# Substitutions in an antibody Fv modelled against nitrate reductase

The target is a nitrate reductase sequence from Alcaligenaceae, possibly a single domain of the protein.

Target sequence: MAGESNHGKSYQHLRVAMRIASLLVRTGNMIEAEQAVSAIPGVEIHARDEKSGTLLVTVEDGEGYAVADSLSAISLAKPVLCATLIYEHTEELPEPMGA

Starting Fv, with heavy (HC) and light (LC) variable domains: VH: QVQLVQSGAEVKKPGSSVKVSCKASGGSISNLAISWVRQAPGQGLEWMGWISGSSGTANYAQKFQGRVIITADESSNTAYMELNSLKSEDTAVYYCAKALVERYGKRRVSFRVGLDIWGQGTMVTVSS VL: DIVLTQTPLSLPVSLGDQASISCRSSQSLVLFDEYITLHWYLQKPGQSPKLLIYKGSERASGVPDRFSGSGSGTDFTLKISRVEAEDLGVYFCSQNYLGDEVTFGAGTKLELK

Computed backbone of the complex, before any changes:
Amino acid sequence: MAGESNHGKSYQHLRVAMRIASLLVRTGNMIEAEQAVSAIPGVEIHARDEKSGTLLVTVEDGEGYAVADSLSAISLAKPVLCATLIYEHTEELPEPMGA
Amino acid sequence: QVQLVQSGAEVKKPGSSVKVSCKASGGSISNLAISWVRQAPGQGLEWMGWISGSSGTANYAQKFQGRVIITADESSNTAYMELNSLKSEDTAVYYCAKALVERYGKRRVSFRVGLDIWGQGTMVTVSS
Amino acid sequence: DIVLTQTPLSLPVSLGDQASISCRSSQSLVLFDEYITLHWYLQKPGQSPKLLIYKGSERASGVPDRFSGSGSGTDFTLKISRVEAEDLGVYFCSQNYLGDEVTFGAGTKLELK
């Protein structure tokens, strides 16, 4: 599924690090595309541009799902013409409270 | 401040390949989005593609798809651009540049905006 | 591909002049009704390009306030209120509208008369 570009960089020092990717998703059918991508784990829609048929979405790691799998699912969704990565980074999970 | 320092000039024969390096300092390449842009003598600027230093995922301009490979190596803090099957029209200065990244809306949504830090450029000459 | 047309291609000036450079896009560069994806660069002789203005009007770090950008949609302008010797070089507009096919204008050479 992907993985050909990640060489274990940002994860070797953080067991609880979370990957977050920002994407532009292009579609010919905004309603169907919103429904399809919203159903994918870890995906959140932040903005819509009807004129260009574009969704601004984020994808993040979570329990039982990973950014790479969700990116693949977005790209394979029927109403999605293409999905372009615009940025990604790794974020540390919050520290335990009151420890 | 991040700085980008590129490898030295290269002279290549047609049909060969070139690999240009772009070493980052003042920050980790794993936090950078690096684009490659070229400029033929006396000509304008041409974007070739970019790489996420975080995941190593690369995207290429359609014109270069299949001929260019962009990679990043965290251990050396260096990005690379390899251009294959060189022709005389590939003679150019090749720049690496990092994107300015800006948040949009919620805290976790960011865009690549403009290219705010550029390497010094690497002249690649392709001649028989 | 989105085509960016710059005018003029050459702009002779005297120091202290005002200068105005136009960039016209083959389609709107506004996303989400508010996000402008047009940027300006200066390349001085023998140097790498330098980001001047991003998102149509935002000055990059260290850029003097004599540089201003304006416009939206398809028509964008870069103005220099008072040209100094250090401003000479080639100005490029650039767009990254959908993030995957970045293009540049052909450039405008700002040069002494």
């Amino acid at each position: 599924m992907a993985g050909e570009s990640n060489h274990g960089k940002s994860y070797q020092h953080l067991r609880v690090a979370m990957r977050i990717a920002s994407l532009l998703v292009r579609t010919g059918n905004m309603i169907e595309a919103e429904q399809a991508v919203s159903a994918i784990p870890g995906v959140e829609i932040h903005a819509r541009d009807e004129k260009s048929g574009t969704l601004l979405v984020t994808v993040e790691d979570g329990e039982g799902y990973a950014v790479a799998d969700s990116l693949s699912a977005i790209s394979l969704a029927k109403p999605v013409l293409c999905a372009t990565l615009i940025y990604e980074h790794t974020e540390e999970l919050p520290e335990p409270m009151g420890a | 401040q991040v700085q980008l320092v590129q490898s030295g000039a290269e002279v290549k024969k047609p049909g060969s390949s070139v690999k240009v390096s772009c070493k980052a300092s003042g920050g980790s390449i794993s936090n950078l989005a690096i684009s490659w842009v070229r400029q033929a003598p006396g000509q304008g600027l041409e974007w070739m593609g970019w790489i996420s230093g975080s995941s190593g995922t690369a995207n290429y301009a359609q014109k270069f798809q299949g001929r260019v490979i962009i990679t990043a190596d965290e251990s050396s803090n260096t990005a690379y651009m390899e251009l294959n099957s060189l022709k005389s029209e590939d003679t150019a200065v090749y720049y690496c540049a990092k994107a300015l990244v800006e948040r949009y809306g919620k805290r976790r949504v960011s865009f690549r905006v403009g290219l705010d830090i550029w390497g010094q450029g690497t002249m690649v000459t392709v001649s028989s | 591909d989105i085509v960016l047309t710059q005018t003029p291609l050459s702009l002779p000036v005297s120091l202290g002049d005002q200068a105005s450079i136009s960039c016209r896009s083959s389609q709107s560069l506004v996303l989400f009704d508010e996000y402008i994806t047009l940027h300006w660069y200066l390349q001085k002789p023998g140097q790498s390009p330098k980001l001047l203005i991003y998102k149509g009007s935002e000055r990059a770090s260290g850029v003097p306030d004599r540089f201003s950008g304006s416009g939206s949609g398809t028509d964008f302008t870069l103005k220099i209120s008072r040209v100094e010797a250090e401003d000479l070089g080639v100005y490029f507009c650039s767009q990254n509208y959908l993030g995957d096919e970045v293009t540049f204008g052909a450039g405008t050479k700002l040069e002494l008369k």

All structures and changes in binding described here come from computation, and none is confirmed by experiment. Numbering is sequential along each chain, not Kabat. Antibody residues are marked HC or LC, and unmarked residues belong to the target.

The starting design sits on a surface made mostly of β-strands. CDR-H3 stretches across it, with HC F111 against L56 and I86, and HC R108 forming salt bridges with E60 and E91. CDR-H2 meets L85, I86 and E88, while LC F32 of CDR-L1 nestles among L24, A47, R48, D49, T54 and L56. Each mutant is built on and compared with the best design so far, called the reference.

1. LC L31N puts an amide in place of a leucine that grazes L24, D49 and S52. The substitution is predicted to weaken binding. The asparagine makes no lasting contact, LC F32 loses its backbone hydrogen bond to D49, and LC L98 leaves R26. The leucine may help position its neighbors.

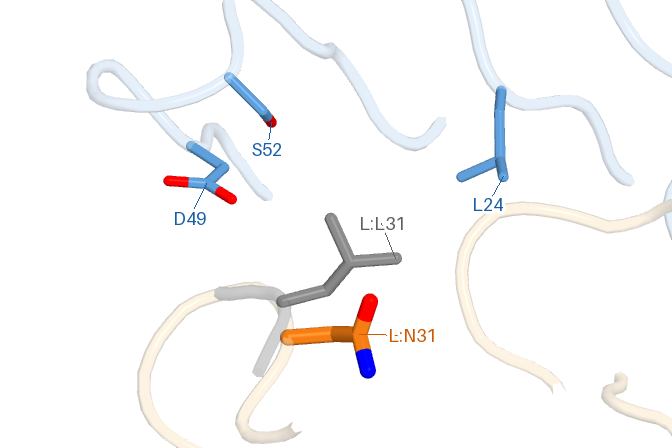
LC L31N near target L24, D49 and S52, with the old side chain in gray, the new one in orange and target residues in blue. The close-ups each come from a single predicted structure, whose polar contacts are dashed; a bond that most other predictions lack is treated as absent in the text.

2. HC V109A, HC S110P and LC I36T come together. The valine rests on H46, L56 and T58, the serine touches Y87 and hydrogen-bonds to S22 through its backbone, and the isoleucine has no steady contact. This mutant scores below the reference. The alanine keeps H46 and L56 and the proline keeps both serine partners, but HC R108 loses I20 and E60. Proline's rigid backbone might reshape the loop, though no substitution is isolated here.

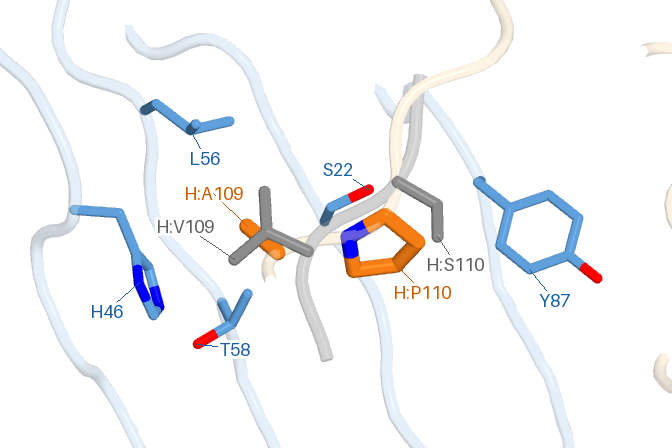
HC V109A and HC S110P with target S22, H46, L56, T58 and Y87.

3. HC V109A alone trims the valine lying against H46, L56 and T58. It is predicted to stabilize the complex and becomes the reference. Contact with T58 goes, but HC Y104 gains A47 and HC F111 gains L24, suggesting that a smaller side chain lets the loop settle closer. The previous setback therefore probably involves HC S110P, LC I36T or both.

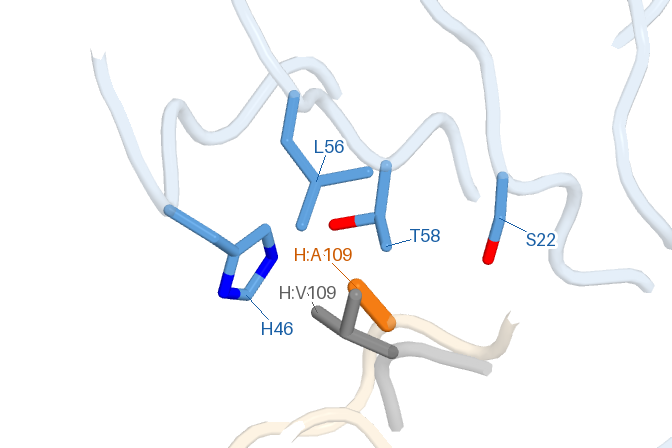
HC V109A with target S22, H46, L56 and T58.

4. HC A99D adds a charge at a position with no steady target contact. Predicted binding is essentially unchanged, and the reference stays. The aspartate also finds no partner, which may explain the tolerance. HC R112 gains Y87 but loses its hydrogen bond to L85, while HC S54 and HC T57 lose their packing.

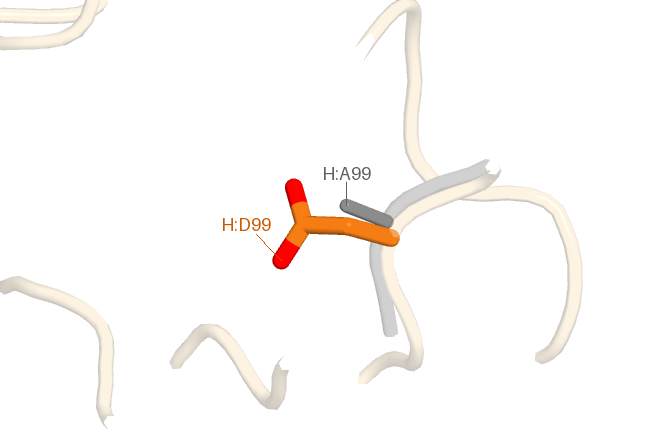
HC A99D, with no target residue close enough to draw.

5. HC Y104F, HC K106G and HC S110Y alter a tyrosine on A47 and L56, a lysine without steady contacts, and the serine bonded to S22. The mutant scores level with the reference and is not kept. Phenylalanine holds the same partners, so the hydroxyl seems dispensable, and glycine contacts nothing. HC Y110 keeps the backbone bond and adds Y87 and H89, without a net benefit in this combination.

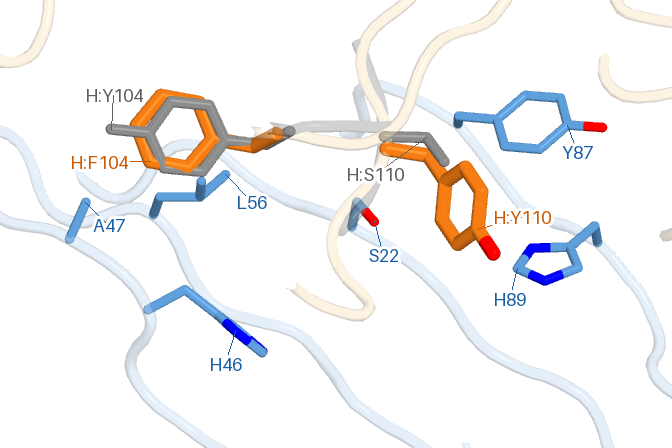
HC S110Y and HC Y104F with target S22, H46, A47, L56, Y87 and H89.

6. HC F111W, LC F32L and LC L98F exchange three hydrophobic residues. HC F111 lies on L24, L56 and I86, LC F32 touches seven residues from L24 to L56, and LC L98 meets L24 and R26. The set is predicted to destabilize the complex severely. The pose shifts: tryptophan only brushes I86 and Y87, LC L32 retains just A47, and LC F98 just L24. Shape evidently matters alongside hydrophobicity, although the blame cannot be divided.

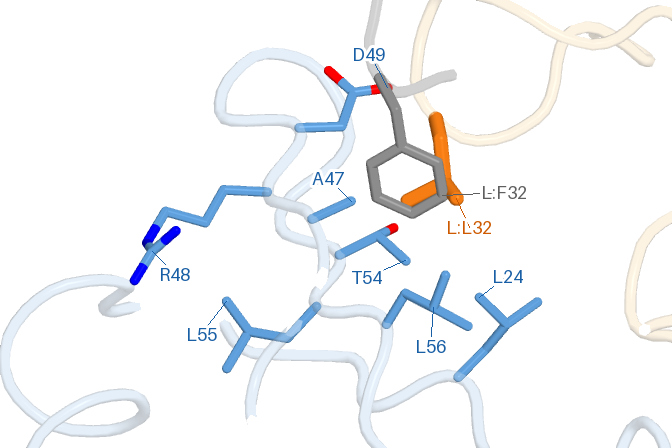
LC F32L with target L24, A47, R48, D49, T54, L55 and L56.

7. HC S55L, HC R107K and LC L98W replace a serine hydrogen-bonded to E88, an arginine that packs against H46 and bonds to its backbone, and the leucine on L24 and R26. No appreciable change in binding is predicted, so the reference stands. HC L55 packs on R19 and E88, keeping only the backbone bond. The lysine still touches H46, and the tryptophan R26. New packing may offset the lost hydrogen bonds.

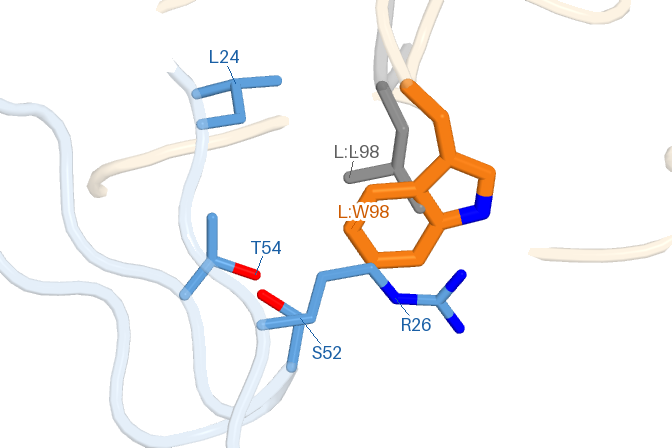
LC L98W with target L24, R26, S52 and T54.

8. HC V101G, HC R107N and HC F111I shrink the residues on Y87, on H46, and on L24, L56 and I86, respectively. This mutant is expected to be a much weaker binder. Glycine scarcely reaches Y87 and isoleucine loses L24, though asparagine hydrogen-bonds to H46. LC D33 also approaches the like-charged D49. Thinner packing and repulsion could both contribute.

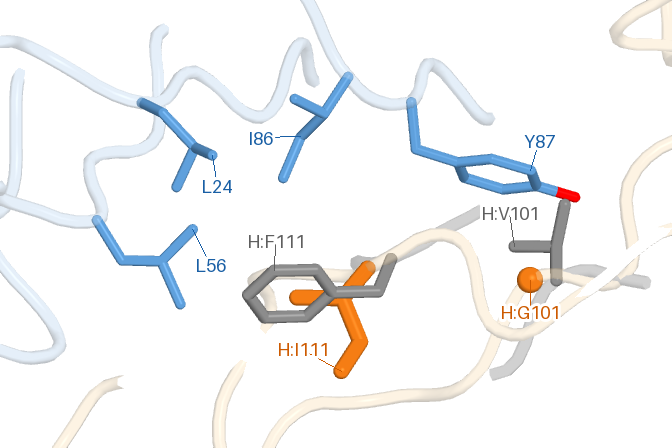
HC F111I and HC V101G with target L24, L56, I86 and Y87.

9. HC S55K swaps the serine bonded to E88 for a positive residue. It scores about the same as the reference and is set aside. Despite the complementary charge, lysine forms no stable contact. HC S30 and HC N31 gain hydrogen bonds to R19, perhaps compensating.

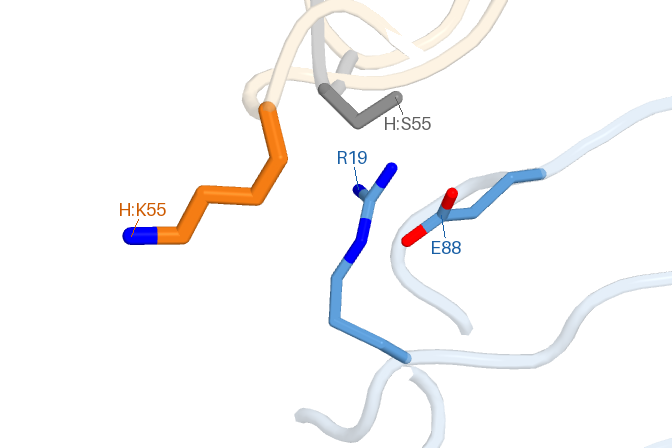
HC S55K with target R19 and E88.

10. HC S55R, LC F32K and LC L98K place positive charges at the E88 contact, the aromatic site between L24 and D49, and the contact with L24 and R26. They are predicted to impair binding greatly. No reliable pose emerges, so new contacts cannot be read. Plausibly, lysine is a poor substitute for the enclosed ring, and another lysine near R26 is repelled.

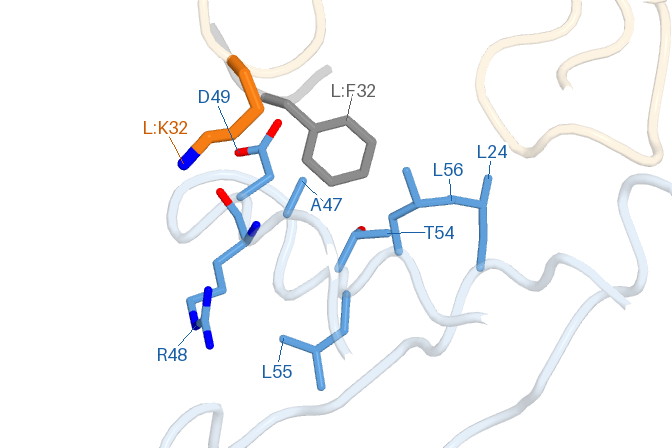
LC F32K, laid onto the earlier design's pose, with target L24, A47, R48, D49, T54, L55 and L56.

11. LC L31Y enlarges the leucine that skims L24, D49, S52 and T54. The prediction is for weaker binding. Tyrosine packs on L24, while HC F111 loses that same residue and two HC contacts with L85 disappear. With asparagine also unfavorable, the site seems to prefer a medium-sized aliphatic group.

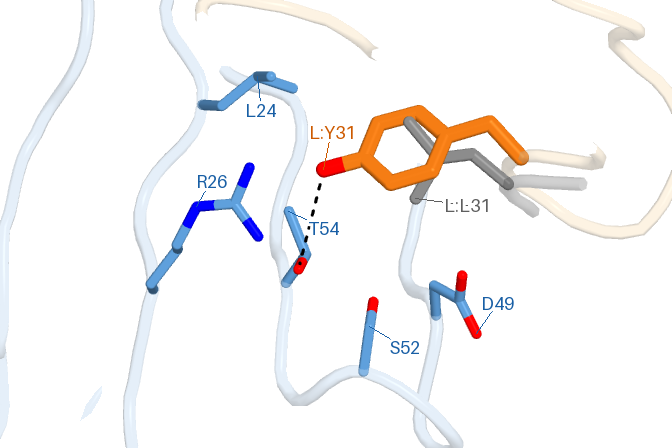
LC L31Y with target L24, R26, D49, S52 and T54.

12. HC R108K changes the arginine that rests on I20 and pairs with E60 and E91. Modelled binding holds steady, and the reference is retained. Lysine pairs with E44 and E60 and packs on T58 and E60, apparently trading one set of partners for an equivalent one.

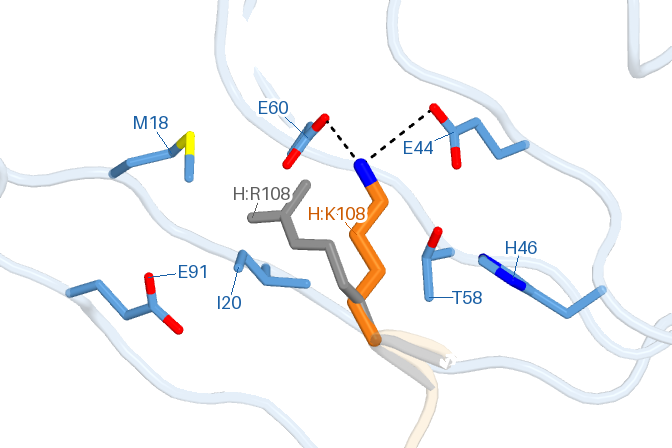
HC R108K with target I20, E44, T58, E60 and E91.

13. HC R108V puts a short, branched residue at the same contact with I20, E60 and E91. The complex is predicted to be destabilized. Valine touches only T58. It probably suffers from giving up both the salt bridges and I20 with little in return.

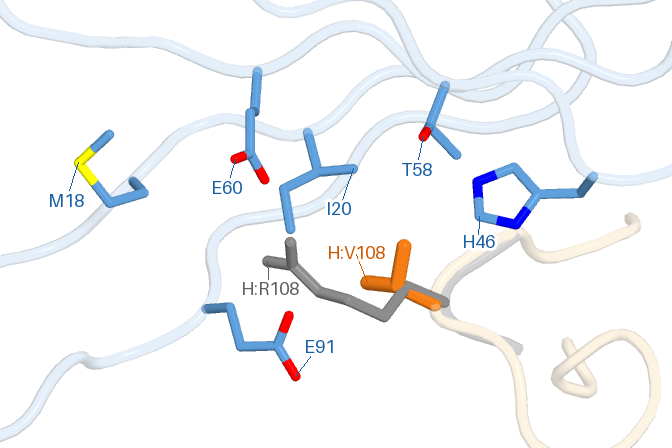
HC R108V with target I20, T58, E60 and E91.

14. HC V101F, HC R103N and HC R112F replace the valine on Y87, an arginine paired with E91, and an arginine bonded to the backbone of L85 and I86. The mutant scores below the reference. HC F101 keeps Y87, but asparagine has no partner, HC F112 hardly touches I86, and LC D33 nears D49. Lost polar contacts are a likely cause, since a phenyl ring cannot donate those hydrogen bonds.

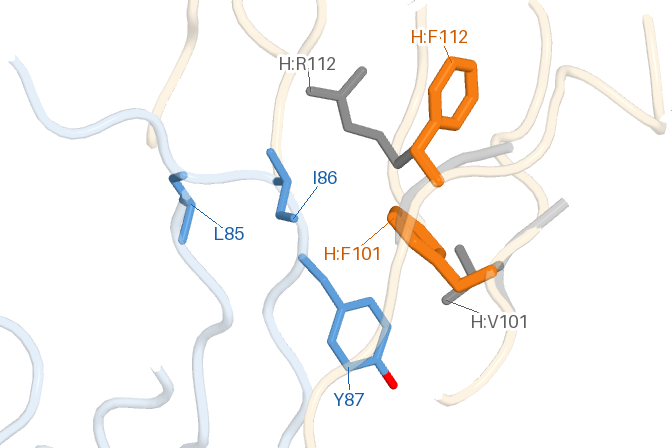
HC R112F and HC V101F with target L85, I86 and Y87.

15. HC S55Y, HC Y104R and HC S110D alter the contacts with E88, with A47 and L56, and with S22. Together they are predicted to weaken binding sharply. Tyrosine spreads over R19, V67, A68 and E88, and aspartate keeps the S22 bond and touches Y87. However, HC R104 makes no steady contact and HC R107 leaves H46. Losing the ring from a nonpolar patch may outweigh the gains.

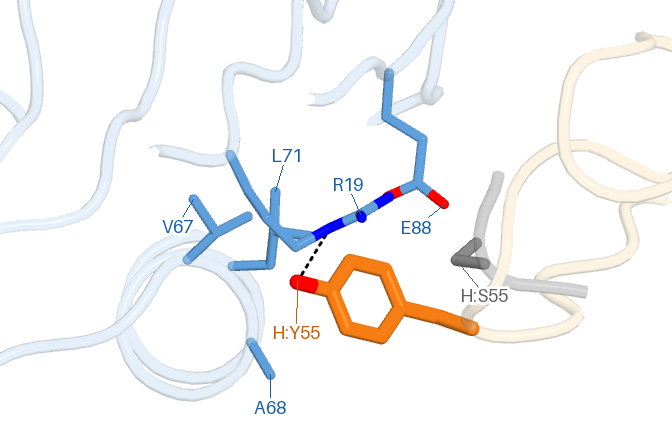
HC S55Y with target R19, V67, A68, L71 and E88.

16. LC Y97D replaces a tyrosine in light contact with L24 and S52. A weaker binder is expected. Aspartate finds no partner, and HC F111 again loses L24, although LC L98 gains a backbone bond to R26. The tyrosine may support neighboring packing, as its direct contacts explain little.

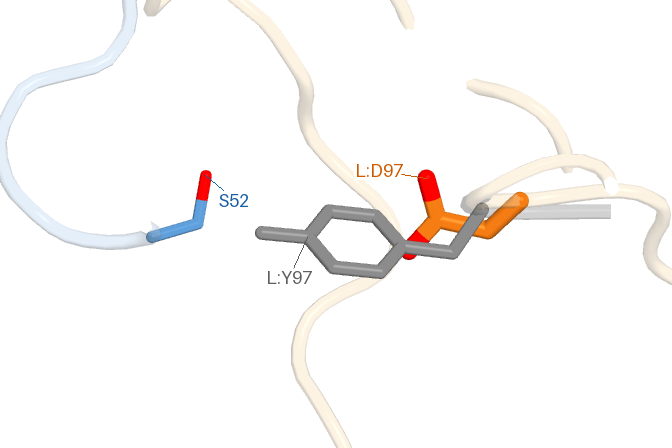
LC Y97D with target S52.

17. HC R108N, HC A109Q and HC S110V rewrite consecutive residues facing I20, E60 and E91, then H46 and L56, then S22. The mutant scores far below the reference and yields no trustworthy pose. Glutamine may crowd a site where alanine outperforms valine, while asparagine gives up the salt bridges, but neither explanation is tested separately.

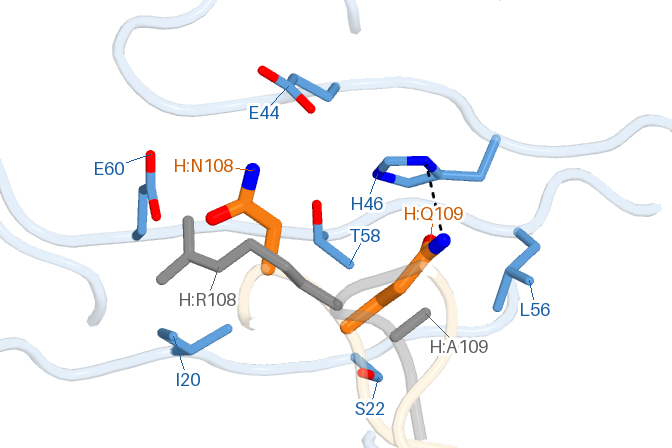
HC R108N and HC A109Q with target I20, S22, H46, L56, T58 and E60.

18. HC R108I, HC S110Y and LC L98H replace the arginine on I20, E60 and E91, the serine bonded to S22, and the leucine on L24 and R26. The combination is predicted to improve binding and becomes the reference. Isoleucine retains I20, which valine misses, and tyrosine keeps the S22 bond while adding Y87 and H89. Histidine makes only glancing contacts, and LC L31 gains packing on T54. Nonpolar and aromatic packing may make up for the salt bridges, but no single substitution can be credited.

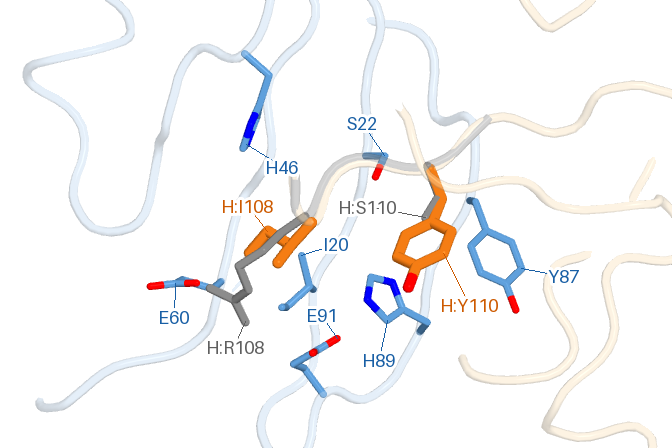
HC R108I and HC S110Y with target I20, S22, H46, E60, Y87, H89 and E91.

Mutant 18 is the best design overall, carrying HC R108I, HC V109A, HC S110Y and LC L98H. Its interface is modelled with confidence, and it is expected to be a much stronger binder than the starting Fv.

Final sequence: VH: QVQLVQSGAEVKKPGSSVKVSCKASGGSISNLAISWVRQAPGQGLEWMGWISGSSGTANYAQKFQGRVIITADESSNTAYMELNSLKSEDTAVYYCAKALVERYGKRIAYFRVGLDIWGQGTMVTVSS VL: DIVLTQTPLSLPVSLGDQASISCRSSQSLVLFDEYITLHWYLQKPGQSPKLLIYKGSERASGVPDRFSGSGSGTDFTLKISRVEAEDLGVYFCSQNYHGDEVTFGAGTKLELK

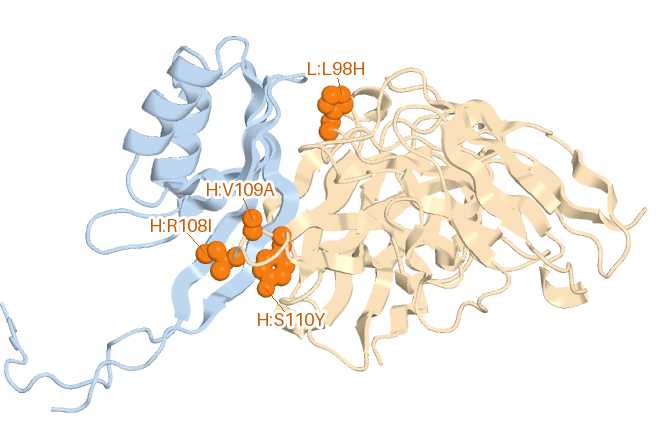
The final complex, with the target in pale blue, the binder in pale orange and side chains that differ from the start as orange spheres.

For this target, the predictions favor close packing across the strands around L24, L56 and I86. Phenylalanines at LC 32 and HC 111 appear to carry that interface, supported by a ring at HC 104 and arginine at HC 112 for backbone hydrogen bonds, though these positions are only tested in combinations. HC 109 does best with a small alanine. HC 108 seems to need either a long positive side chain for the glutamates or a hydrophobic one that reaches I20. HC 110 accommodates tyrosine against Y87 and H89, while HC 55 tolerates some variety.

The predictions argue against replacing the central phenylalanines, putting valine at HC 108, or disturbing LC L31 and LC Y97, which seem to matter more than their light contacts suggest.